The target is a 3'-5' exonuclease domain-containing protein from Fusarium: MISSLTVLKDFIDSIPADATLYLDLEGKSLGRNGTLTIVTILVHPIKVTRLIDVQTLGSAAFTTPGTNGKTIKAILEDPQISKCL

The starting binder is an antibody Fv: VH: QVQLQQSGAELVKPGASVKLSCKASGYSSTNYLYQWVKQRPGQGLEWIGEIGLILGLINYNQKFKGKATLTVDTSSSTAYMQLSSLTSEDSAVYYCANWDEGELYWGQGTTLTVSS VL: DVVMTQTPLSLPVSLGDQASISCRSSQSLQSSNGNSYLHWYLQKPGQSPKLLIYKVSNRYSGVPDRFSGSGSGTDFTLKISRVEAEDLGVYFCSQSYQLTETFGGGTKLEIK

This is the structural model for those sequences.
């Protein structure tokens, strides 16, 4: 479980630009006004699975940059990185 | 420190189905991906597919689509592979393997014999 | 699928010899992170495969330094500097860069 910004930054830096990401989004009161609590990401080809504790980190989970300035938000929005749900 | 314990040897008739199991034990904070590999006697290794314990994600080798069905039981940390419509070509040792922290751990193998 | 071609299929040696095994992939195995996802395994009779080398040149824990891996692009080599009796068995290369993983056909290292 990633519940700190330091561990989050290390994870962001590990994701290659040609990765495929397998995602699962978990939240409370799913539907119209639900909130995300956990984002689970499996990173291919490195074969690493990480659970991001969005309940603890809040929006910083998505907006905190790694060493290269990339954020989880930017990675999830990058069309060069394949995503599977 | 992950250990994978596979179910015991199976002797089955052609046309039947079998369900093989692979139970993970030991410490792992990231050990959520199971893979299955086939090895016929004296032959090479064939990757069957993979399934995520948490994600439920399944990737199959095209060769094994329709032959193998991968499932998981999250509460027991156990992966399953069902093989259907068995023929003599399915007689092999089947290994499960598990990725943990970028490392790959292997089970001991389960021998399947399909004989009339 | 990525085809993995190993040579030779059988490699007879005397103890103390150097052994060299080639693996060639039909596509590049290199990620944008600079790593190539090419691995080497040893399988002894009656045992499961055991990881020796991961990502071309990294020795797995407990693997002796007489084992070394090298290569780039599509051409990879495993070397054993001085073969010991415990090194006998079948060696496989594999790739985990593509979603469908594939193995080489194996190289049997055996005594002359």
């Amino acid at each position: 479980m990633i519940s700190s910004l330091t561990v989050l930054k290390d994870f962001i830096d590990s994701i290659p630009a040609d990765a495929t990401l397998y995602l699962d989004l978990e939240g409370k009161s799913l539907g119209r006004n639900g909130t995300l609590t956990i984002v689970t990401i499996l990173v291919h080809p490195i074969k690493v699975t990480r659970l991001i504790d969005v309940q603890t980190l809040g929006s910083a989970a998505f907006t905190t940059p790694g060493t290269n300035g990339k954020t989880i938000k930017a990675i999830l929005e990058d069309p060069q990185i394949s995503k599977c749900l | 420190q992950v250990q994978l314990q596979q179910s015991g040897a199976e002797l089955v008739k052609p046309g039947a189905s079998v369900k093989l199991s692979c139970k993970a034990s030991g410490y792992s904070s990231t050990n959520y991906l199971y893979q299955w590999v086939k090895q016929r006697p004296g032959q090479g290794l064939e990757w069957i597919g993979e399934i995520g314990l948490i994600l439920g994600l399944i990737n199959y080798n095209q060769k094994f689509k329709g032959k193998a069905t991968l499932t998981v039981d999250t509460s027991s940390s156990t992966a399953y592979m069902q093989l259907s419509s068995l023929t003599s070509e399915d007689s092999a040792v089947y290994y499960c393997a598990n990725w943990d922290e970028g490392e790959l751990y292997w089970g001991q193998g389960t021998t399947l014999t399909v004989s009339s | 699928d990525v085809v993995m071609t190993q040579t030779p299929l059988s490699l007879p040696v005397s103890l103390g010899d150097q052994a060299s095994i080639s693996c060639r992939s039909s596509q590049s195995l290199q990620s944008s992170n600079g790593n190539s996802y090419l691995h080497w395994y040893l399988q002894k009779p009656g045992q499961s495969p055991k990881l020796l080398i991961y990502k071309v040149s990294n020795r797995y824990s407990g693997v002796p330094d007489r084992f070394s891996g090298s290569g780039s692009g599509t051409d990879f080599t495993l070397k054993i500097s001085r073969v010991e009796a415990e090194d006998l068995g079948v060696y496989f290369c594999s790739q985990s860069y593509q979603l469908t993983e594939t193995f080489g056909g194996g190289t049997k290292l055996e005594i002359k």

The target site spans strands bearing Tyr22, Asp24, Glu26, Thr40, Leu42, His44, Lys47 and Thr49 to Leu51, plus loops at Pro16 to Asp18 and Pro45 to Ile46. Binder residues are marked VH or VL, numbered sequentially along each chain; unmarked residues are the target's. Every structure and binding effect here is a computed prediction, not a measurement. Each trial modifies the incumbent, the best design so far.

## Trial 1

Is the VH Leu33→Pro/VH Ile54→Val/VL Tyr37→Ser variant a poorer binder than the starting design?

Result: Yes, predicted to be far poorer.

VH Leu33 grazes Leu42 and Lys47, VH Ile54 grazes Thr40, and VL Tyr37 rests against Pro45 and Ile46. With all three shrunk, no reliable pose emerges, and blame cannot be assigned.

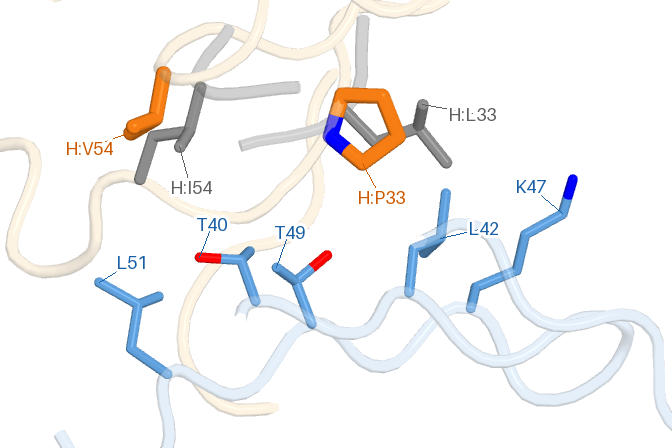
VH Leu33→Pro/VH Ile54→Val overlaid on the earlier pose near Thr40, Leu42 and Lys47, with old side chains gray, new ones orange and target residues blue. The close-ups each come from a single predicted structure, whose polar contacts are dashed; the description keeps to bonds found in a majority of the models.

## Trial 2

Is VH Ile54→Arg likely to harm binding?

Result: No, it is predicted to help, and becomes the incumbent.

The arginine trades a glancing contact with Thr40 for one with Asp24, while VH Tyr32 gains packing against Leu51. Positive charge may suit this acidic neighbourhood, though such light contact explains little.

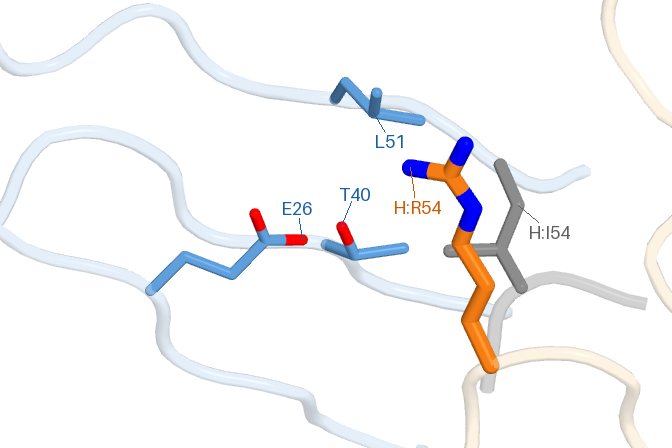
VH Ile54→Arg with Glu26, Thr40 and Leu51.

## Trial 3

Does VL Tyr37→Arg/VL Tyr97→Arg/VL Glu101→Phe affect binding?

Result: It seems to: predicted binding weakens sharply.

Both tyrosines cover Pro45, VL Tyr97 hydrogen-bonds to Asp18 and His44, and VL Glu101 forms a salt bridge with Lys47. Replacing these rings and this acid together leaves no dependable pose.

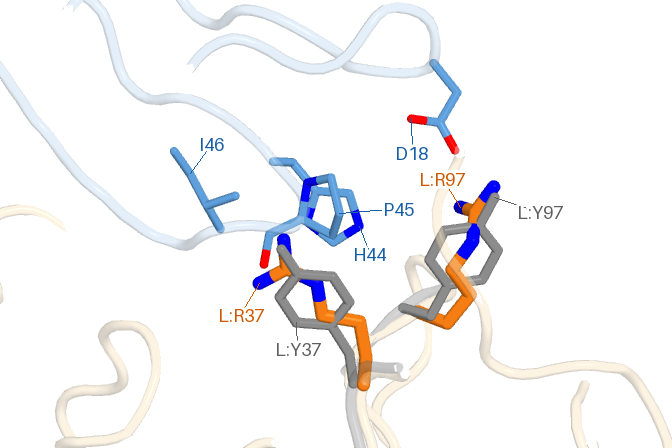
VL Tyr37→Arg/VL Tyr97→Arg overlaid on the earlier pose near Asp18, His44, Pro45 and Ile46.

## Trial 4

Were the binder to carry VH Trp99→Tyr, how would it fare?

Result: Likely worse than the incumbent.

Either ring in this CDR-H3 position lies against Lys47, so the contacts do not explain the decline.

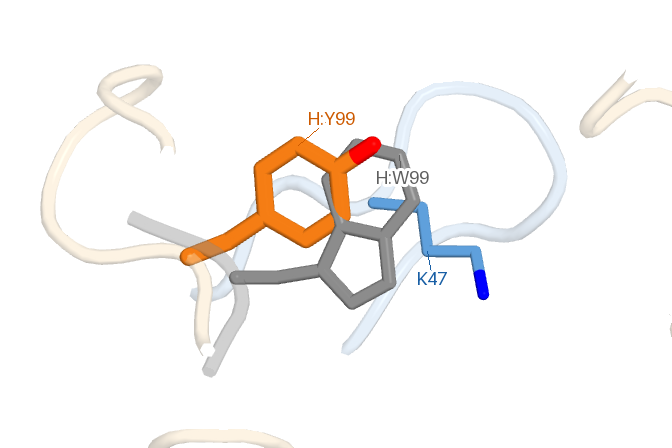
VH Trp99→Tyr beside Lys47.

## Trial 5

What does VH Trp99→Glu/VL Ser32→Lys/VL Leu99→Phe do to the bound state?

Result: The modelled bound state is greatly destabilised.

In the incumbent, VH Trp99 packs against Lys47, VL Ser32 hydrogen-bonds to Ala17 and Asp18, and VL Leu99 touches His44. The variant has no convincing pose to show which change matters.

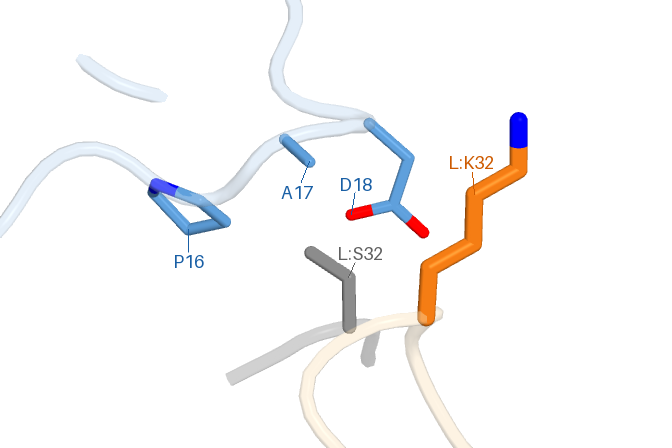
VL Ser32→Lys with Pro16, Ala17 and Asp18.

## Trial 6

Is the VL Tyr37→Met variant a poorer binder than the incumbent?

Result: Yes, far poorer in the prediction.

This change alone leaves the pose unresolved. Methionine is hydrophobic but flexible, suggesting that Pro45 and Ile46 favor something particular to this CDR-L1 tyrosine, perhaps its flat, rigid ring.

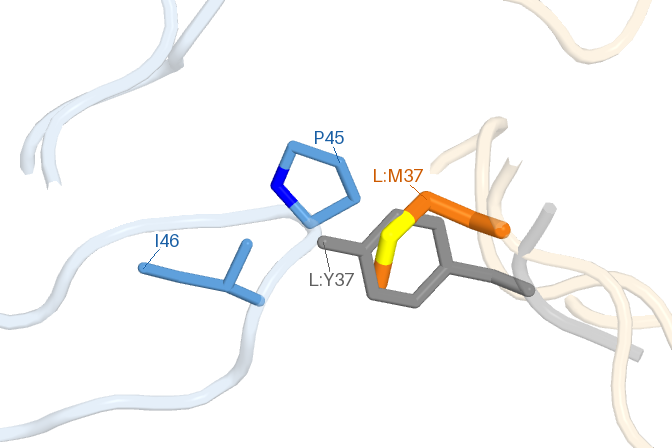
VL Tyr37→Met with Pro45 and Ile46.

## Trial 7

Is VH Gly52→His/VH Glu101→Asp/VL Asn33→Asp likely to harm binding?

Result: No, the predicted effect is beneficial, and all three carry forward.

Where glycine made no steady contact, VH His52 packs against Leu42 and Thr49 and hydrogen-bonds to the latter. VH Asp101 keeps the Arg50 salt bridge, and VL Asp33 stays against Pro16. VH Arg54 now pairs with Glu26 and hydrogen-bonds to Thr40, although VL Leu99 leaves His44. Better filling by CDR-H2 plausibly helps, but no change is isolated.

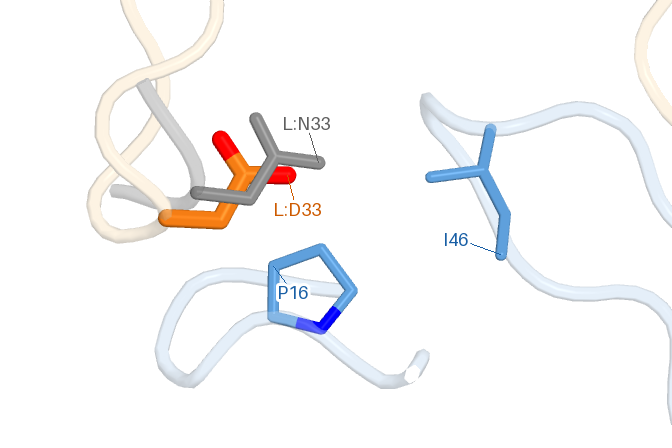
VL Asn33→Asp with Pro16 and Ile46.

## Trial 8

Does VL Ser31→Phe affect binding?

Result: Apparently so: computed binding weakens.

The ring touches Pro16, Asp18, Ala19 and Pro45 but gives up serine's hydrogen bond to Asp18. VL Ser32 loses bonds to Ala17 and Asp18, and VL Tyr97 its bond to Asp18. The added packing seemingly cannot repay this disturbance.

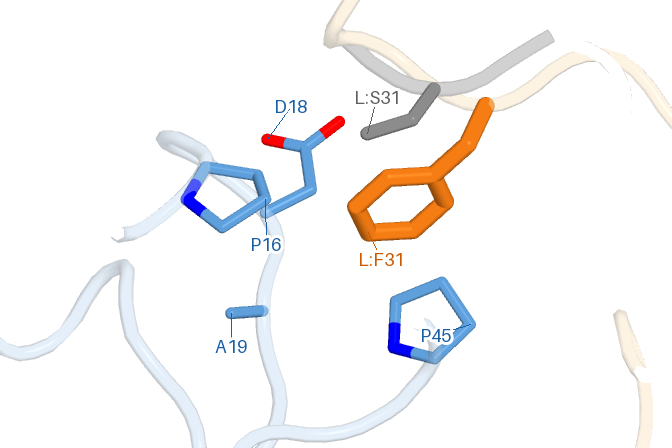
VL Ser31→Phe with Pro16, Asp18, Ala19 and Pro45.

## Trial 9

How would a binder carrying VH Asp101→Arg/VH Gly102→Arg/VL Ser31→Thr fare?

Result: It is expected to bind worse than the incumbent.

The Arg50 salt bridge disappears, and neither new CDR-H3 arginine finds a steady partner, perhaps because Lys47 and Arg50 make this patch positive. VL Thr31 touches Asp18 and Pro45 without serine's hydrogen bond, and VL Tyr97 loses its hold on both.

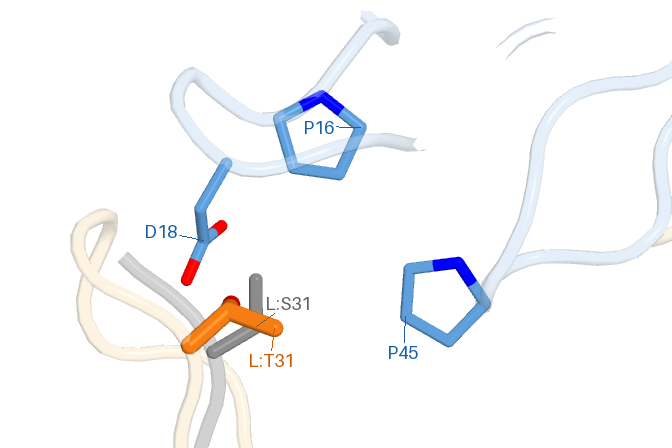
VL Ser31→Thr with Pro16, Asp18 and Pro45.

## Trial 10

How does VH Thr30→Val/VH Gly102→Lys/VL Ser31→Glu bear on the bound state?

Result: The bound state is predicted to be strongly destabilised.

Both VH positions go from faint contacts to nothing steady. VL Glu31 touches Pro45 but puts negative charge beside Asp18, a likely repulsion. VH His52 also loses its packing on Thr49, and VL Ser32 its bond to Ala17.

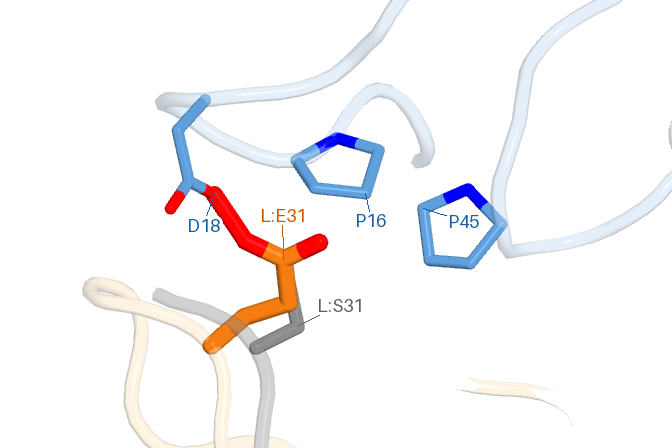
VL Ser31→Glu with Pro16, Asp18 and Pro45.

## Trial 11

Does VH Trp99→Tyr make the present incumbent a poorer binder?

Result: No, a roughly equivalent one by prediction, so the incumbent stays.

Tyrosine again preserves the Lys47 contact. Its cost in trial 4 may depend on the surrounding design, but it gains nothing in either setting.

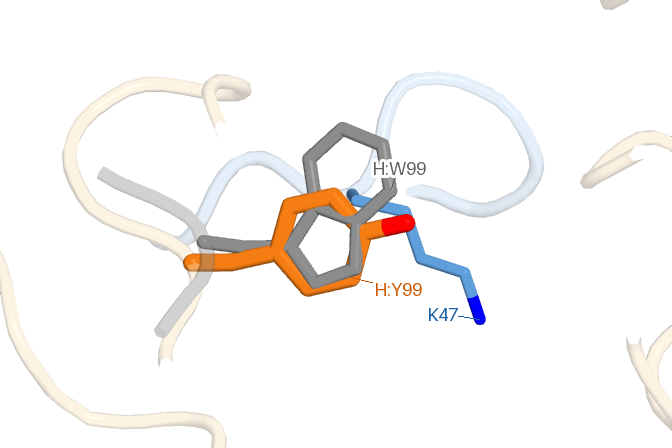
VH Trp99→Tyr next to Lys47.

## Trial 12

Is VH Ser29→Phe/VH Asp101→Val/VL Tyr37→Arg likely to harm binding?

Result: Yes, severe harm is predicted.

No trustworthy pose remains. VH Ser29 only brushes Met1, but the other changes remove the acid facing Arg50 and the ring over Pro45 and Ile46. Trial 6 suggests that losing the tyrosine could suffice.

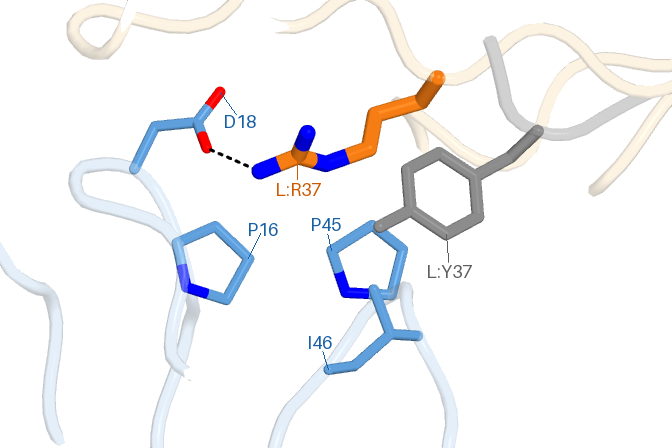
VL Tyr37→Arg with Pro16, Asp18, Pro45 and Ile46.

## Trial 13

Does VH Ser29→Ile/VH Leu55→Glu/VH Leu57→Glu affect binding?

Result: It seems to: modelled binding weakens greatly.

VH Ser29 is peripheral, whereas VH Leu55 nestles among Tyr22, Leu23, Asp24, Thr40 and Leu42, and VH Leu57 leans on Tyr22. Placing acids on this largely uncharged surface, next to Asp24, may explain why no clear pose survives.

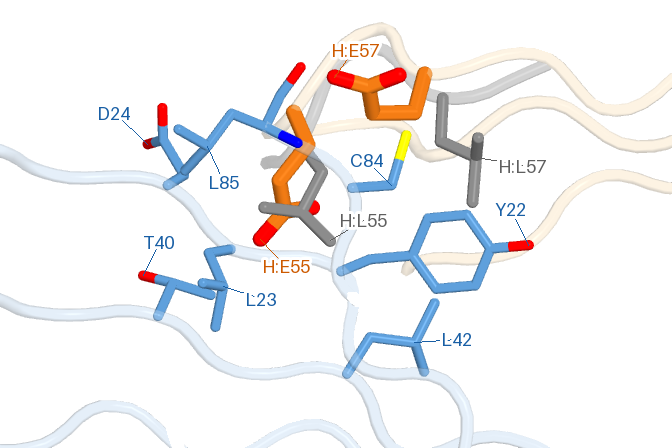
VH Leu55→Glu/VH Leu57→Glu with Tyr22, Leu23, Asp24, Thr40 and Leu42.

## Trial 14

With VH Leu33→Tyr/VL Ser31→Pro/VL Tyr97→Trp, how would the binder fare?

Result: Likely far worse than the incumbent.

The pose becomes uncertain. Tyrosine may crowd the place where VH Leu33 meets Leu42, and the VL changes remove hydroxyls that bond to Asp18. These effects cannot be separated.

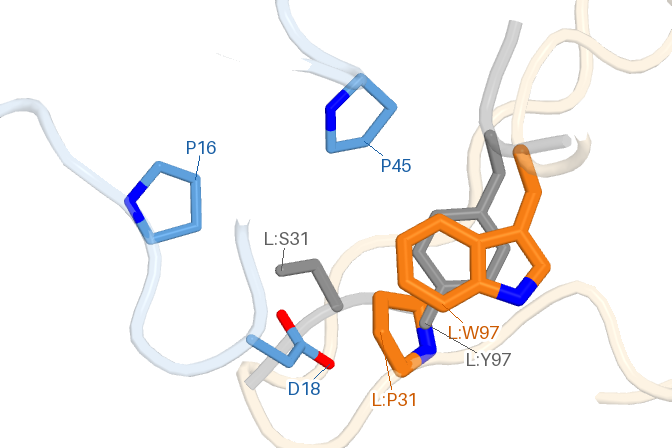
VL Ser31→Pro/VL Tyr97→Trp with Pro16, Asp18 and Pro45.

## Trial 15

How would you characterise the impact of VH Arg54→Tyr/VH Asp101→Arg/VL Tyr37→Phe on the bound state?

Result: The computed bound state is much less stable.

The charges that pair with Glu26 and Arg50 are removed and reversed, respectively, and no credible pose is found. Whether phenylalanine alone could serve against Pro45 and Ile46 remains open.

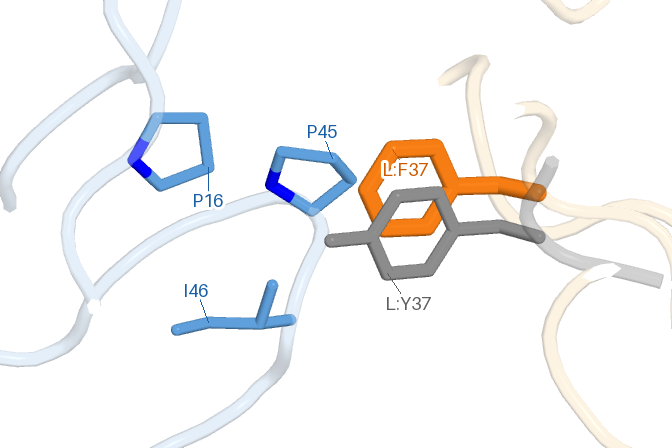
VL Tyr37→Phe with Pro16, Pro45 and Ile46.

## Trial 16

Is the VH Leu57→Met/VL Ser32→Lys/VL Gln98→Arg variant a poorer binder than the incumbent?

Result: No, it is predicted to be better, and all three changes are kept.

VH Met57 maintains packing against Tyr22. VL Lys32, also present in trial 5, keeps packing and a backbone bond to Asp18 but loses serine's other hydrogen bonds. VL Arg98 has no steady contact where glutamine grazed His44.

Elsewhere, VH Leu33 and VH Gln35 engage Lys47 and VH Glu50 bonds to His44, while VL Ser31 loses its bond to Asp18 and VL Tyr97 its bond to His44. The gain may come from this resettling, with no single change creditable.

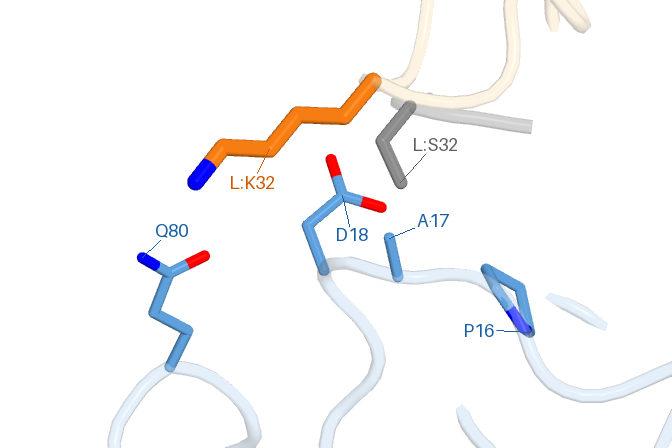
VL Ser32→Lys with Pro16, Ala17, Asp18 and Gln80.

## What the target wants

The best design combines the changes of trials 2, 7 and 16: VH: QVQLQQSGAELVKPGASVKLSCKASGYSSTNYLYQWVKQRPGQGLEWIGEIHLRLGMINYNQKFKGKATLTVDTSSSTAYMQLSSLTSEDSAVYYCANWDDGELYWGQGTTLTVSS VL: DVVMTQTPLSLPVSLGDQASISCRSSQSLQSKDGNSYLHWYLQKPGQSPKLLIYKVSNRYSGVPDRFSGSGSGTDFTLKISRVEAEDLGVYFCSQSYRLTETFGGGTKLEIK

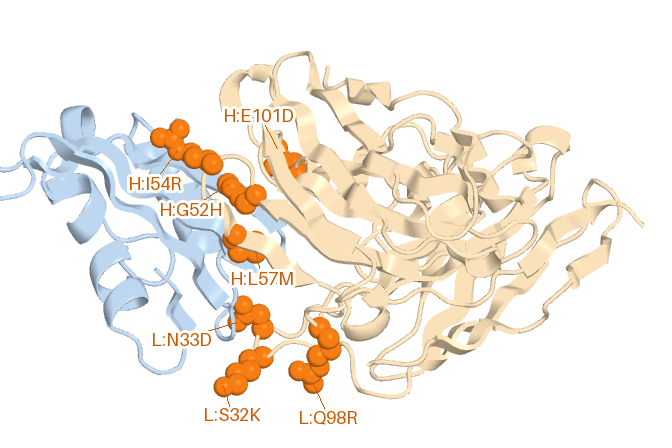
The final complex, with the target pale blue, the binder pale orange and side chains that differ from the start as orange spheres.

Its predicted binding is far better than the starting design's, with moderate confidence in the interface.

Across the target's strands, the predictions favor hydrophobic side chains at VH 55 and VH 57 over Tyr22 and Leu42, histidine at VH 52 against Thr49, and arginine at VH 54 for Glu26. Lys47 is met by an aromatic ring at VH 99 and acids at VH 50 and VL 101, and Arg50 by an acid at VH 101. Along the loops, they favor tyrosines at VL 37 and VL 97 over Pro45, with a small serine at VL 31 near Asp18.

They disfavor replacing VL Tyr37 or enlarging VL Ser31, both costly as single changes. Evidence from combined changes also argues against positive charge at VH 101 and VH 102, and against acids at VH 55, VH 57 or VL 31.